Client: The target is dihydroneopterin aldolase from Gallionellaceae: MPHVQRHEGIKLFAIIGVYEWEREAVRPLVFDVQLASERPLDLDRVEVAGRLSDWLIPCRYRLLEAQAEYLAQCMFRHWACSRVVLGIEKPGALGELARVGIRIARTR

The starting nanobody, numbered sequentially like the target, is: QWQLVESGGGLVQAGGSLRLSCTASGFTWPIFLMGWYRQTAGNEREWVAFITSGGATAYADSVKGRFTISRDNAKNTVYLQMNSLKPEDTAVYYCAAFAVESTSGEWYWGQGTPVTVSS

Predicted starting complex, target first:
Amino acid sequence: MPHVQRHEGIKLFAIIGVYEWEREAVRPLVFDVQLASERPLDLDRVEVAGRLSDWLIPCRYRLLEAQAEYLAQCMFRHWACSRVVLGIEKPGALGELARVGIRIARTR
Amino acid sequence: QWQLVESGGGLVQAGGSLRLSCTASGFTWPIFLMGWYRQTAGNEREWVAFITSGGATAYADSVKGRFTISRDNAKNTVYLQMNSLKPEDTAVYYCAAFAVESTSGEWYWGQGTPVTVSS
Repeated sequence: MPHVQRHEGIKLFAIIGVYEWEREAVRPLVFDVQLASERPLDLDRVEVAGRLSDWLIPCRYRLLEAQAEYLAQCMFRHWACSRVVLGIEKPGALGELARVGIRIARTR
Repeated sequence: QWQLVESGGGLVQAGGSLRLSCTASGFTWPIFLMGWYRQTAGNEREWVAFITSGGATAYADSVKGRFTISRDNAKNTVYLQMNSLKPEDTAVYYCAAFAVESTSGEWYWGQGTPVTVSS
């Protein structure tokens, strides 16, 4: 049976956006991460959030989809996981809509 | 009780340099992201630079090439080397820290250190 870890509601900051002025400042993003592996990974939330932050801070993507693809590959390179489910949400982007974000699933 | 202690601000002539420092102490949670914001009167705080515990950095476009952020993880201290200062860099500079795993996503702020760049 695969082992699954879930780390939800991780708030981090990134430089992202379609317009150049959006990429002149950091924006809050909320991450949901699910990692599947054949062996236990024993990752704590602090390690997951710290690695995500390390990978995020240099990034200047225009679209969340590109950001998510990059992060999924970082996770595959760094951890012995076989599947990643990654949700990224822009909090408060549209007050009347429930969420603005994406979710991807990738297998090694 | 946690503290963020800033130093290094002051008055400097345009073209000059200053080095700001911020030391974190008393935190019971790991700090993995630290950096600097600045604020002029009547304006929102403006992001300047971040550094992670792993050493990854990012800068606002307005300071790239002139400012350098670095950190000493053993001392929980970050430095902002500010070179080629312009009058537009005049502001109160705030140290900021973001603790990983904070459920509220809380930022912790220093009291600010004023920097004045005169022509």

Consultant: All structures and binding effects here are predicted by a model, not measured in a laboratory.

Client: What does serine in place of the binder's Glu101 do?

Consultant: It comes out behind the starting design in the prediction. Glu101, in CDR3, only grazes the target's Arg45, but its negative charge may still help. The mutant cannot be placed reliably on the target.

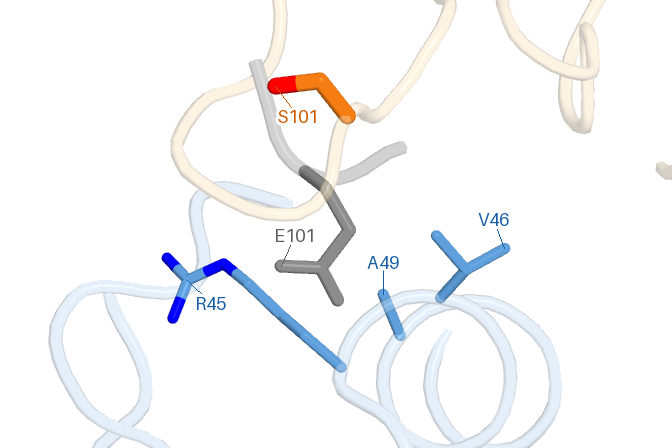
Serine (orange) in place of Glu101 (gray), with target Arg45, Val46 and Ala49 (blue). In every panel, a dashed line is a polar contact in that particular model; the text goes by what most predictions agree on, which may be fewer bonds.

Client: And asparagine in place of both Gly54 and Tyr59, with arginine in place of Phe98?

Consultant: A predicted loss. Gly54 brushes target Asp54, Tyr59 hydrogen-bonds through its backbone to target Arg60, and Phe98 rests against target Lys11 and Phe13. Arginine might repel that lysine, though no single mutation can be blamed.

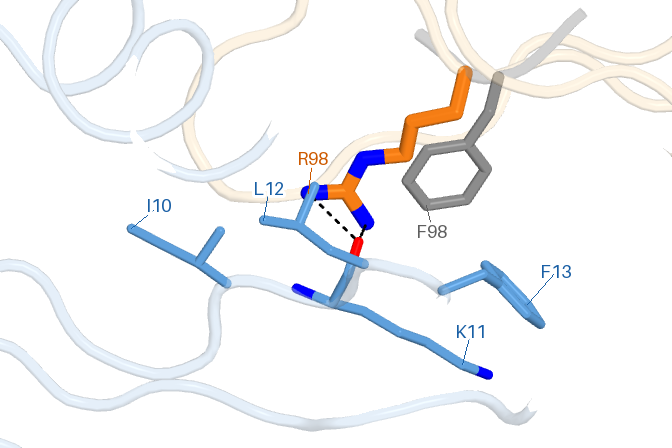
Arginine in place of Phe98, with target Lys11 and Phe13.

Client: Serine in place of Thr57?

Consultant: Predicted affinity decreases. Thr57, in CDR2, hardly reaches the target's Ile57 and Pro58, so its contacts don't explain the result.

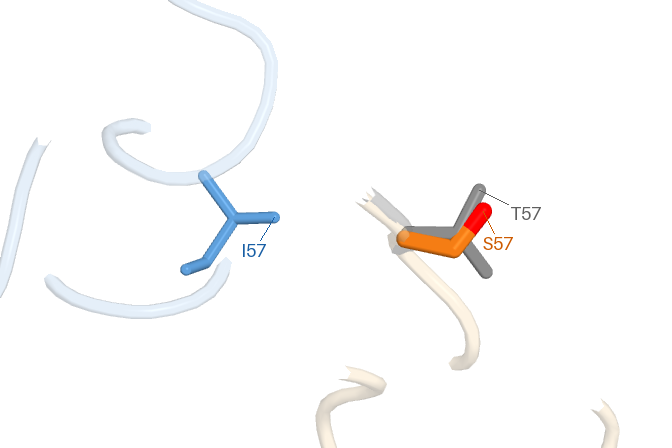
Serine in place of Thr57, with target Ile57.

Client: What about arginine in place of Thr52, glutamine in place of Glu101 and aspartate in place of Ser104?

Consultant: The combination is computed to be unfavorable. Thr52 hydrogen-bonds to target Asp54 and sits against target Ile57, a fit that a long arginine may spoil. Glu101 and Ser104 only skim the target, at Arg45 and Lys11 respectively, but could contribute.

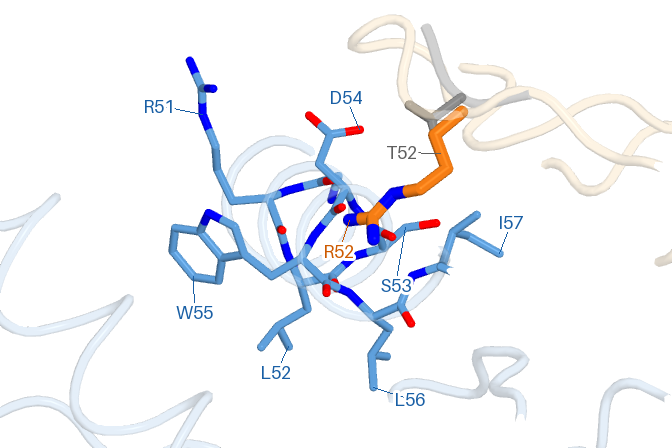
Arginine in place of Thr52, overlaid on the earlier pose, with target Asp54 and Ile57.

Client: Leucine in place of Pro30, with tyrosine in place of both Phe32 and Thr52?

Consultant: The predicted effect is negative. In CDR1, Pro30 meets target Val46, while Phe32 covers target Leu12, Gly50 and Ser53. All three replacements add bulk, so crowding is plausible, although there is no dependable structure to confirm it.

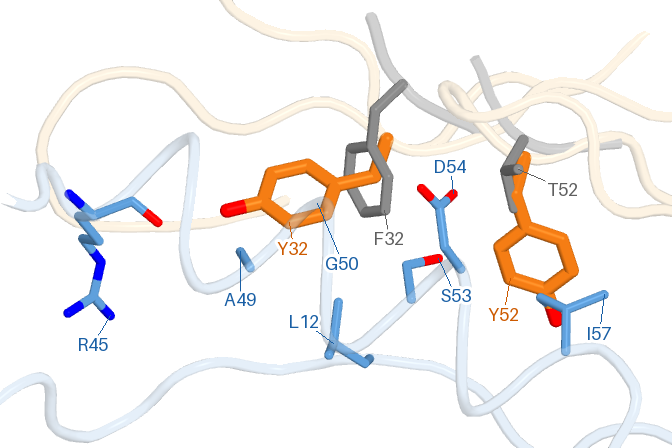
Tyrosine in place of Phe32 and Thr52, overlaid on the earlier pose, with target Gly50, Ser53 and Asp54.

Client: Histidine in place of Phe32, glutamine in place of Thr52 and phenylalanine in place of Ser104?

Consultant: This mutant comes out behind in the prediction. Histidine makes a hydrophobic contact more polar, glutamine may overshoot threonine's hydrogen bond to target Asp54, and phenylalanine adds bulk near target Lys11. Their effects can't be separated.

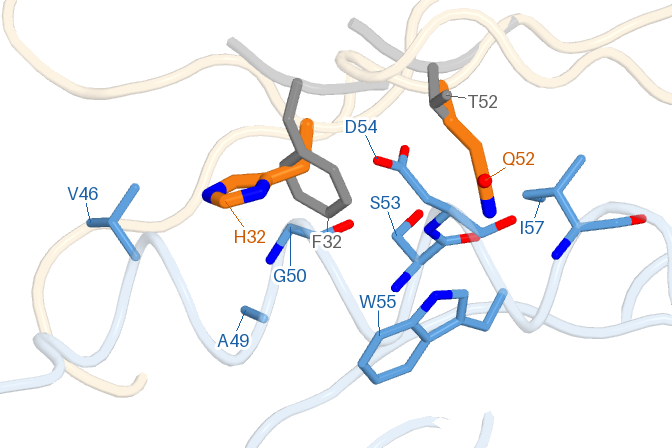
Glutamine in place of Thr52 and histidine in place of Phe32, overlaid on the earlier pose, with target Gly50 and Asp54.

Client: How does glutamate in place of Phe32 fare alone?

Consultant: It gives a predicted loss. The ring's partners on the target, Leu12, Gly50 and Ser53, offer no positive charge, so burying a carboxylate there is probably costly.

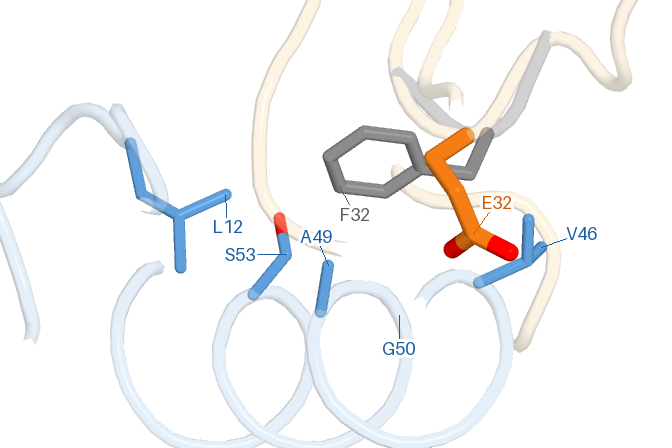
Glutamate in place of Phe32, overlaid on the earlier pose, with target Leu12, Gly50 and Ser53.

Client: Isoleucine in place of Thr57?

Consultant: That is computed to be unfavorable, and the starting nanobody remains the working design. Neither a smaller nor a greasier side chain helps here, for reasons that threonine's faint contacts don't reveal.

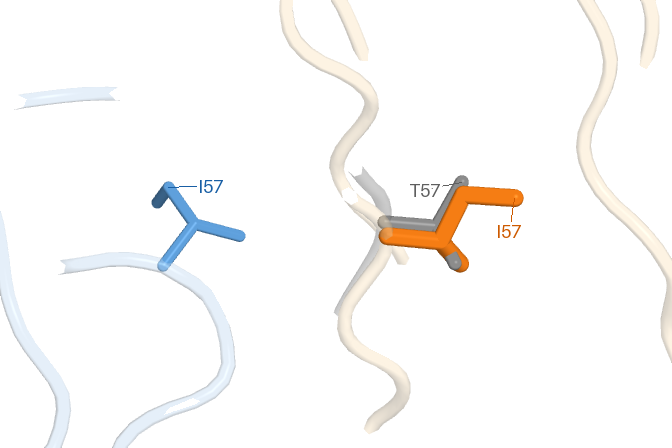
Isoleucine in place of Thr57, with target Ile57.

Client: Arginine in place of Ala56, phenylalanine in place of Val100 and isoleucine in place of Trp107?

Consultant: Predicted affinity increases, and this mutant becomes the working design. Phe100 settles against target Ala49, which valine scarcely reached. Arg56 keeps alanine's contact with target Asp54 but not Pro58, and Ile107 gives up tryptophan's contact with target Phe13. Elsewhere, the binder's Trp47 gains a hydrogen bond to the backbone of target Glu24, while Pro30 leaves target Val46 and Phe98 leaves target Lys11. Fuller packing at position 100 may help, but the credit belongs to the set.

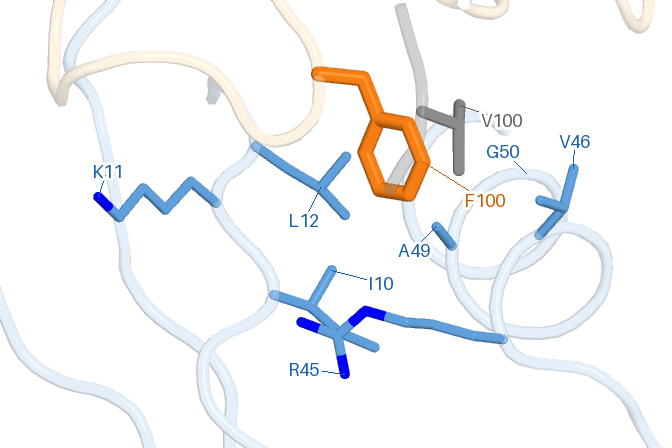
Phenylalanine in place of Val100, with target Arg45, Val46 and Ala49.

Client: On that background, what does valine in place of Glu101 do?

Consultant: It brings a large predicted loss. In the working design, Glu101 forms a salt bridge with target Arg45, which an uncharged valine cannot replace.

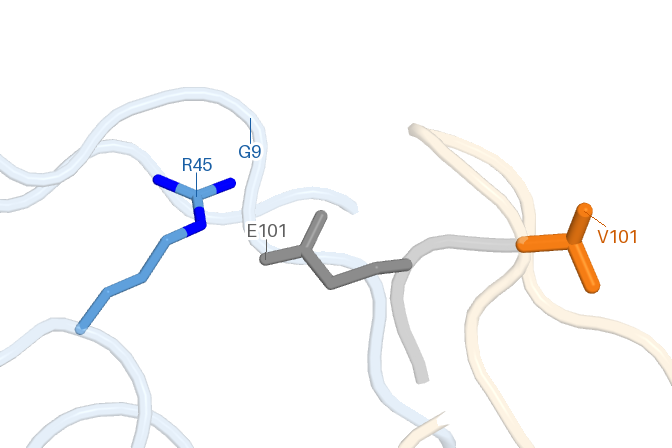
Valine in place of Glu101, overlaid on the earlier pose, with target Gly9 and Arg45.

Client: Tyrosine in place of Phe50, phenylalanine in place of Tyr59 and serine in place of Glu106?

Consultant: The mutant falls far behind in the prediction. Phe50 lies against target Val26, a nonpolar partner that may not suit an added hydroxyl. Tyr59 and Glu106 lightly touch the target's Arg60 and Phe13, respectively, and either mutation could share the blame.

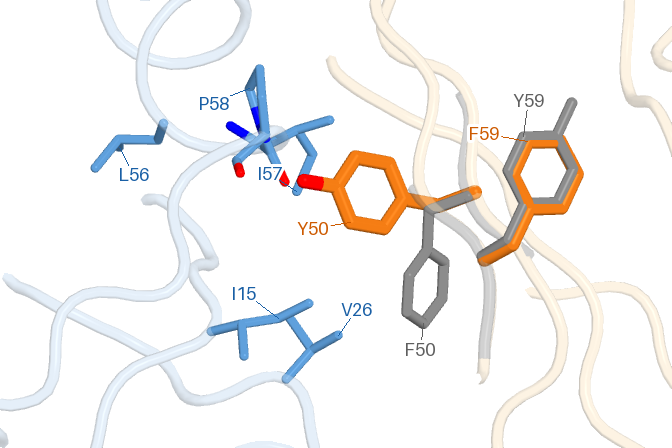
Tyrosine in place of Phe50 and phenylalanine in place of Tyr59, overlaid on the earlier pose, with target Val26 and Ile57.

Client: Tryptophan in place of Ile107, restoring the starting residue?

Consultant: The predicted effect is strongly negative. Contacts don't account for it, since Ile107 has no consistent partner, whereas tryptophan meets target Phe13 in the starting design. Perhaps the large ring no longer fits once Arg56 and Phe100 are present.

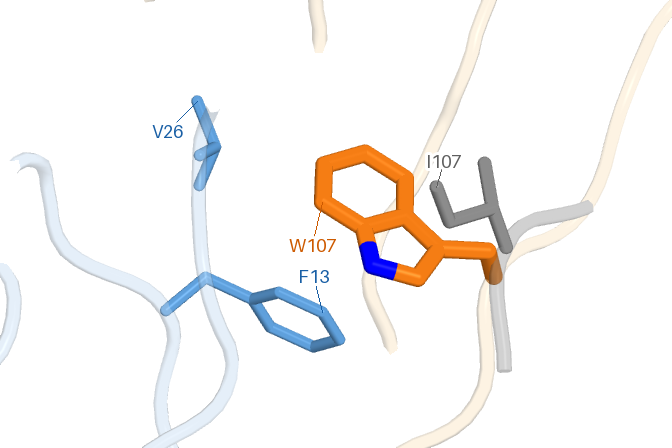
Tryptophan in place of Ile107, overlaid on the earlier pose, with target Phe13 and Val26.

Client: Lysine in place of Thr52?

Consultant: Predicted affinity decreases sharply. Although lysine could in principle pair with target Asp54, threonine already hydrogen-bonds to it while nestling against target Ile57. A compact fit seems to matter more here than opposite charge.

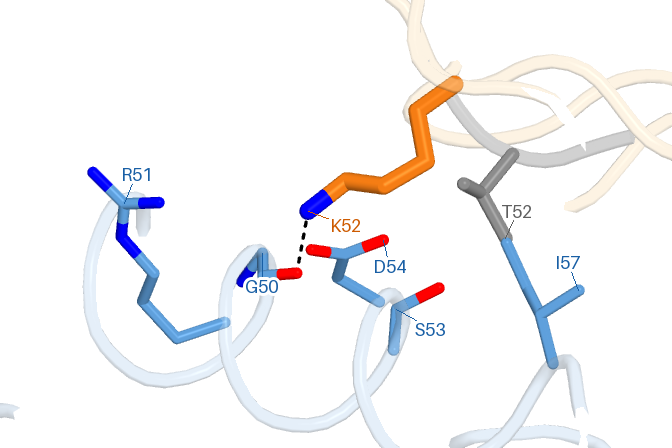
Lysine in place of Thr52, with target Ser53, Asp54 and Ile57.

Client: Tyrosine in place of Phe32, aspartate in place of Glu101 and proline in place of Gly105?

Consultant: Together they are computed to be highly unfavorable. Phe32 now lies along the target helix at Val46, Ala49, Gly50 and Ser53, where a hydroxyl may not fit. Aspartate could be too short to bridge to target Arg45, and proline could distort CDR3 near target Phe13. Any of these might be responsible.

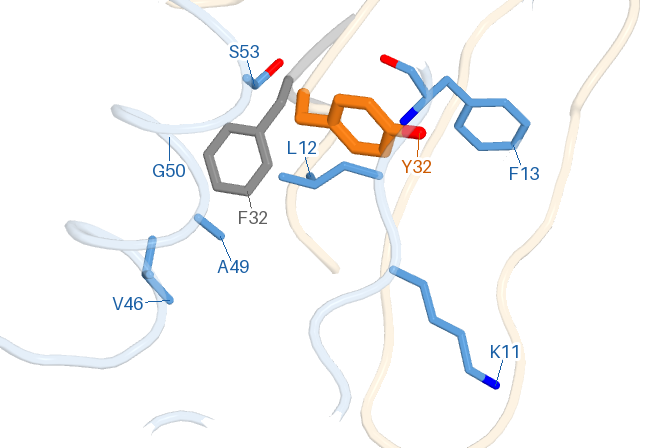
Tyrosine in place of Phe32, overlaid on the earlier pose, with target Val46, Ala49, Gly50 and Ser53.

Client: Just methionine in place of Gly105?

Consultant: A large predicted loss, with no trustworthy placement of the binder. Glycine's glancing contact with target Phe13 explains little, but the loop may need its flexibility or small size.

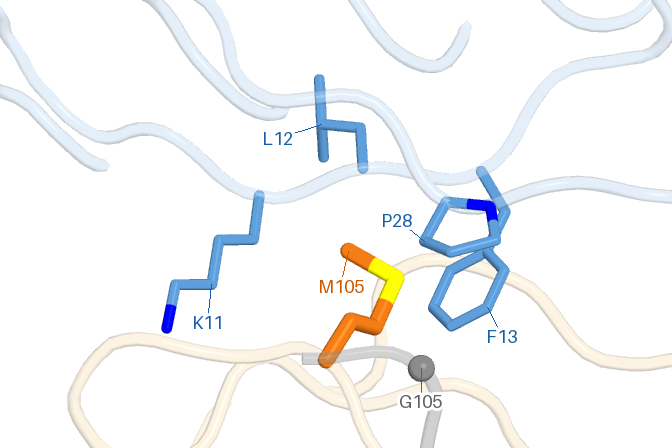
Methionine in place of Gly105, overlaid on the earlier pose, with target Lys11, Phe13 and Pro28.

Client: Methionine in place of Ala99?

Consultant: It comes out about level in the prediction. Neither side chain steadily engages the target, which probably explains the tolerance. The working design keeps alanine.

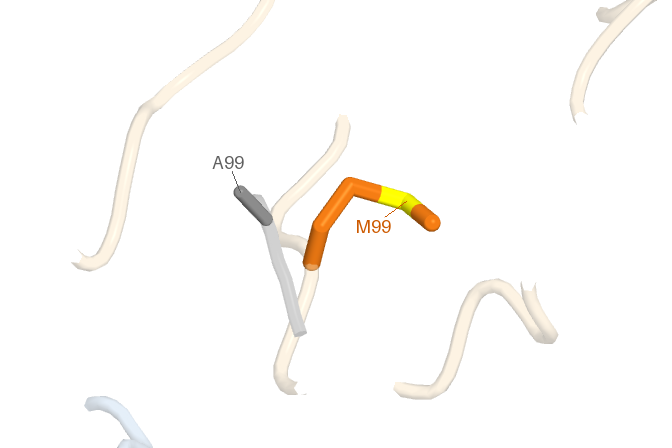
Methionine in place of Ala99, with no target residue near enough to draw.

Client: Aspartate in place of Glu106?

Consultant: A predicted gain, so it joins the working design. Glutamate only brushes target Phe13, whereas aspartate packs against it and forms a salt bridge with target Lys11. The binder's Pro30 also regains target Val46. Since the charge is unchanged, the shorter side chain probably positions it better.

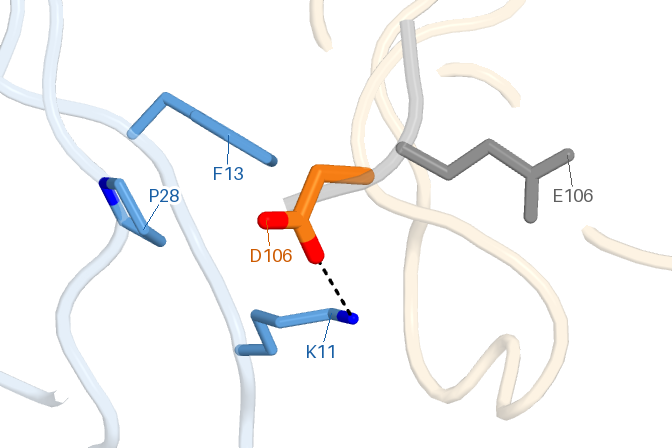
Aspartate in place of Glu106, with target Lys11, Phe13 and Pro28.

Client: Isoleucine in place of Phe32?

Consultant: This mutant comes out ahead in the prediction and is carried forward. Isoleucine keeps the target's Ala49 and Gly50 but releases Val46 and Ser53, which the binder's Phe100 and Thr52 take up, respectively. Phe50 also reaches target Phe13, though Trp47 loses its hydrogen bond to target Glu24. A smaller side chain that remains hydrophobic may let its neighbors settle closer.

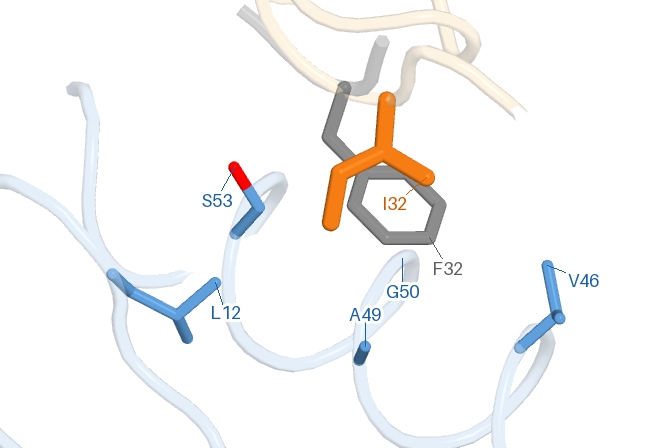
Isoleucine in place of Phe32, with target Val46, Ala49, Gly50 and Ser53.

Client: Valine in place of Phe100, serine in place of Glu101 and glutamate in place of Asp106?

Consultant: Predicted affinity decreases steeply. Phe100 spans the target's Arg45, Val46 and Ala49, and shares a backbone hydrogen bond with target Lys11. Glu101 forms a salt bridge with target Arg45, as Asp106 does with target Lys11. The mutations likely disturb packing and charge pairing together, in unknown proportions.

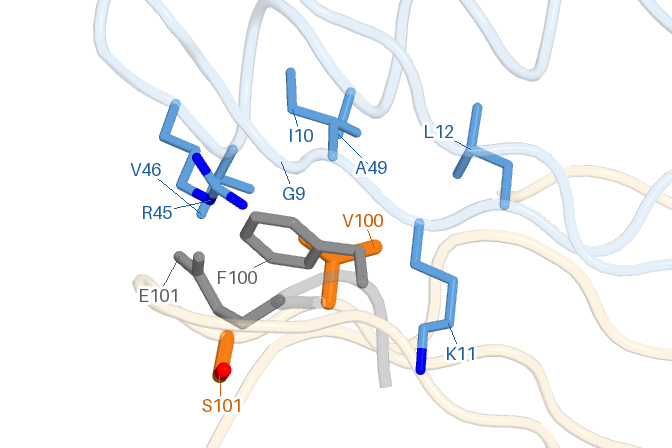
Valine in place of Phe100 and serine in place of Glu101, with target Lys11, Arg45, Val46 and Ala49.

Client: Which design is best overall?

Consultant: The working design with Ile32, Arg56, Phe100, Asp106 and Ile107 comes out far ahead of the start in the prediction, with moderate confidence in its interface: QWQLVESGGGLVQAGGSLRLSCTASGFTWPIILMGWYRQTAGNEREWVAFITSGGRTAYADSVKGRFTISRDNAKNTVYLQMNSLKPEDTAVYYCAAFAFESTSGDIYWGQGTPVTVSS

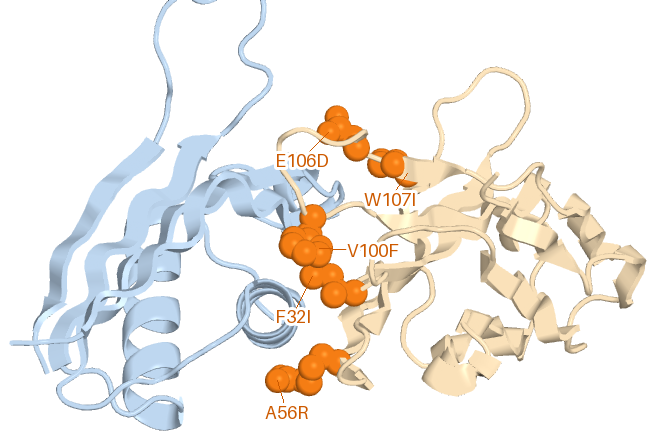
The whole final complex, with the target pale blue, the binder pale orange and side chains that differ from the start as orange spheres.

Client: So what does this target want from a binder?

Consultant: The predictions favor hydrophobic packing supported by well-placed acidic side chains. The binder's Pro30, Ile32 and Phe100 cover the target helix around Val46, Ala49 and Gly50, with a medium-sized nonpolar residue preferred at position 32. Its Leu33, Trp47, Phe50, Phe98 and Ile107 together cover the target's Phe13, Ile15, Val26 and Ile57, though several of those binder positions are never varied alone.

For polar contacts, they favor glutamate at 101 facing target Arg45, aspartate at 106 facing target Lys11, and a compact threonine at 52 hydrogen-bonded to target Asp54. In the model, CDR3 also pairs backbone to backbone with a target strand, Phe100 with target Lys11 and Ser102 with target Gly9.

On the binder, the predictions argue against glutamate at 32, lysine at 52, removing the charge at 101, methionine at 105, serine or isoleucine at 57, and tryptophan at 107 alongside Arg56 and Phe100. Polar rings at 32 and other large side chains at 52 also look unfavorable, but that evidence comes only from combined mutations.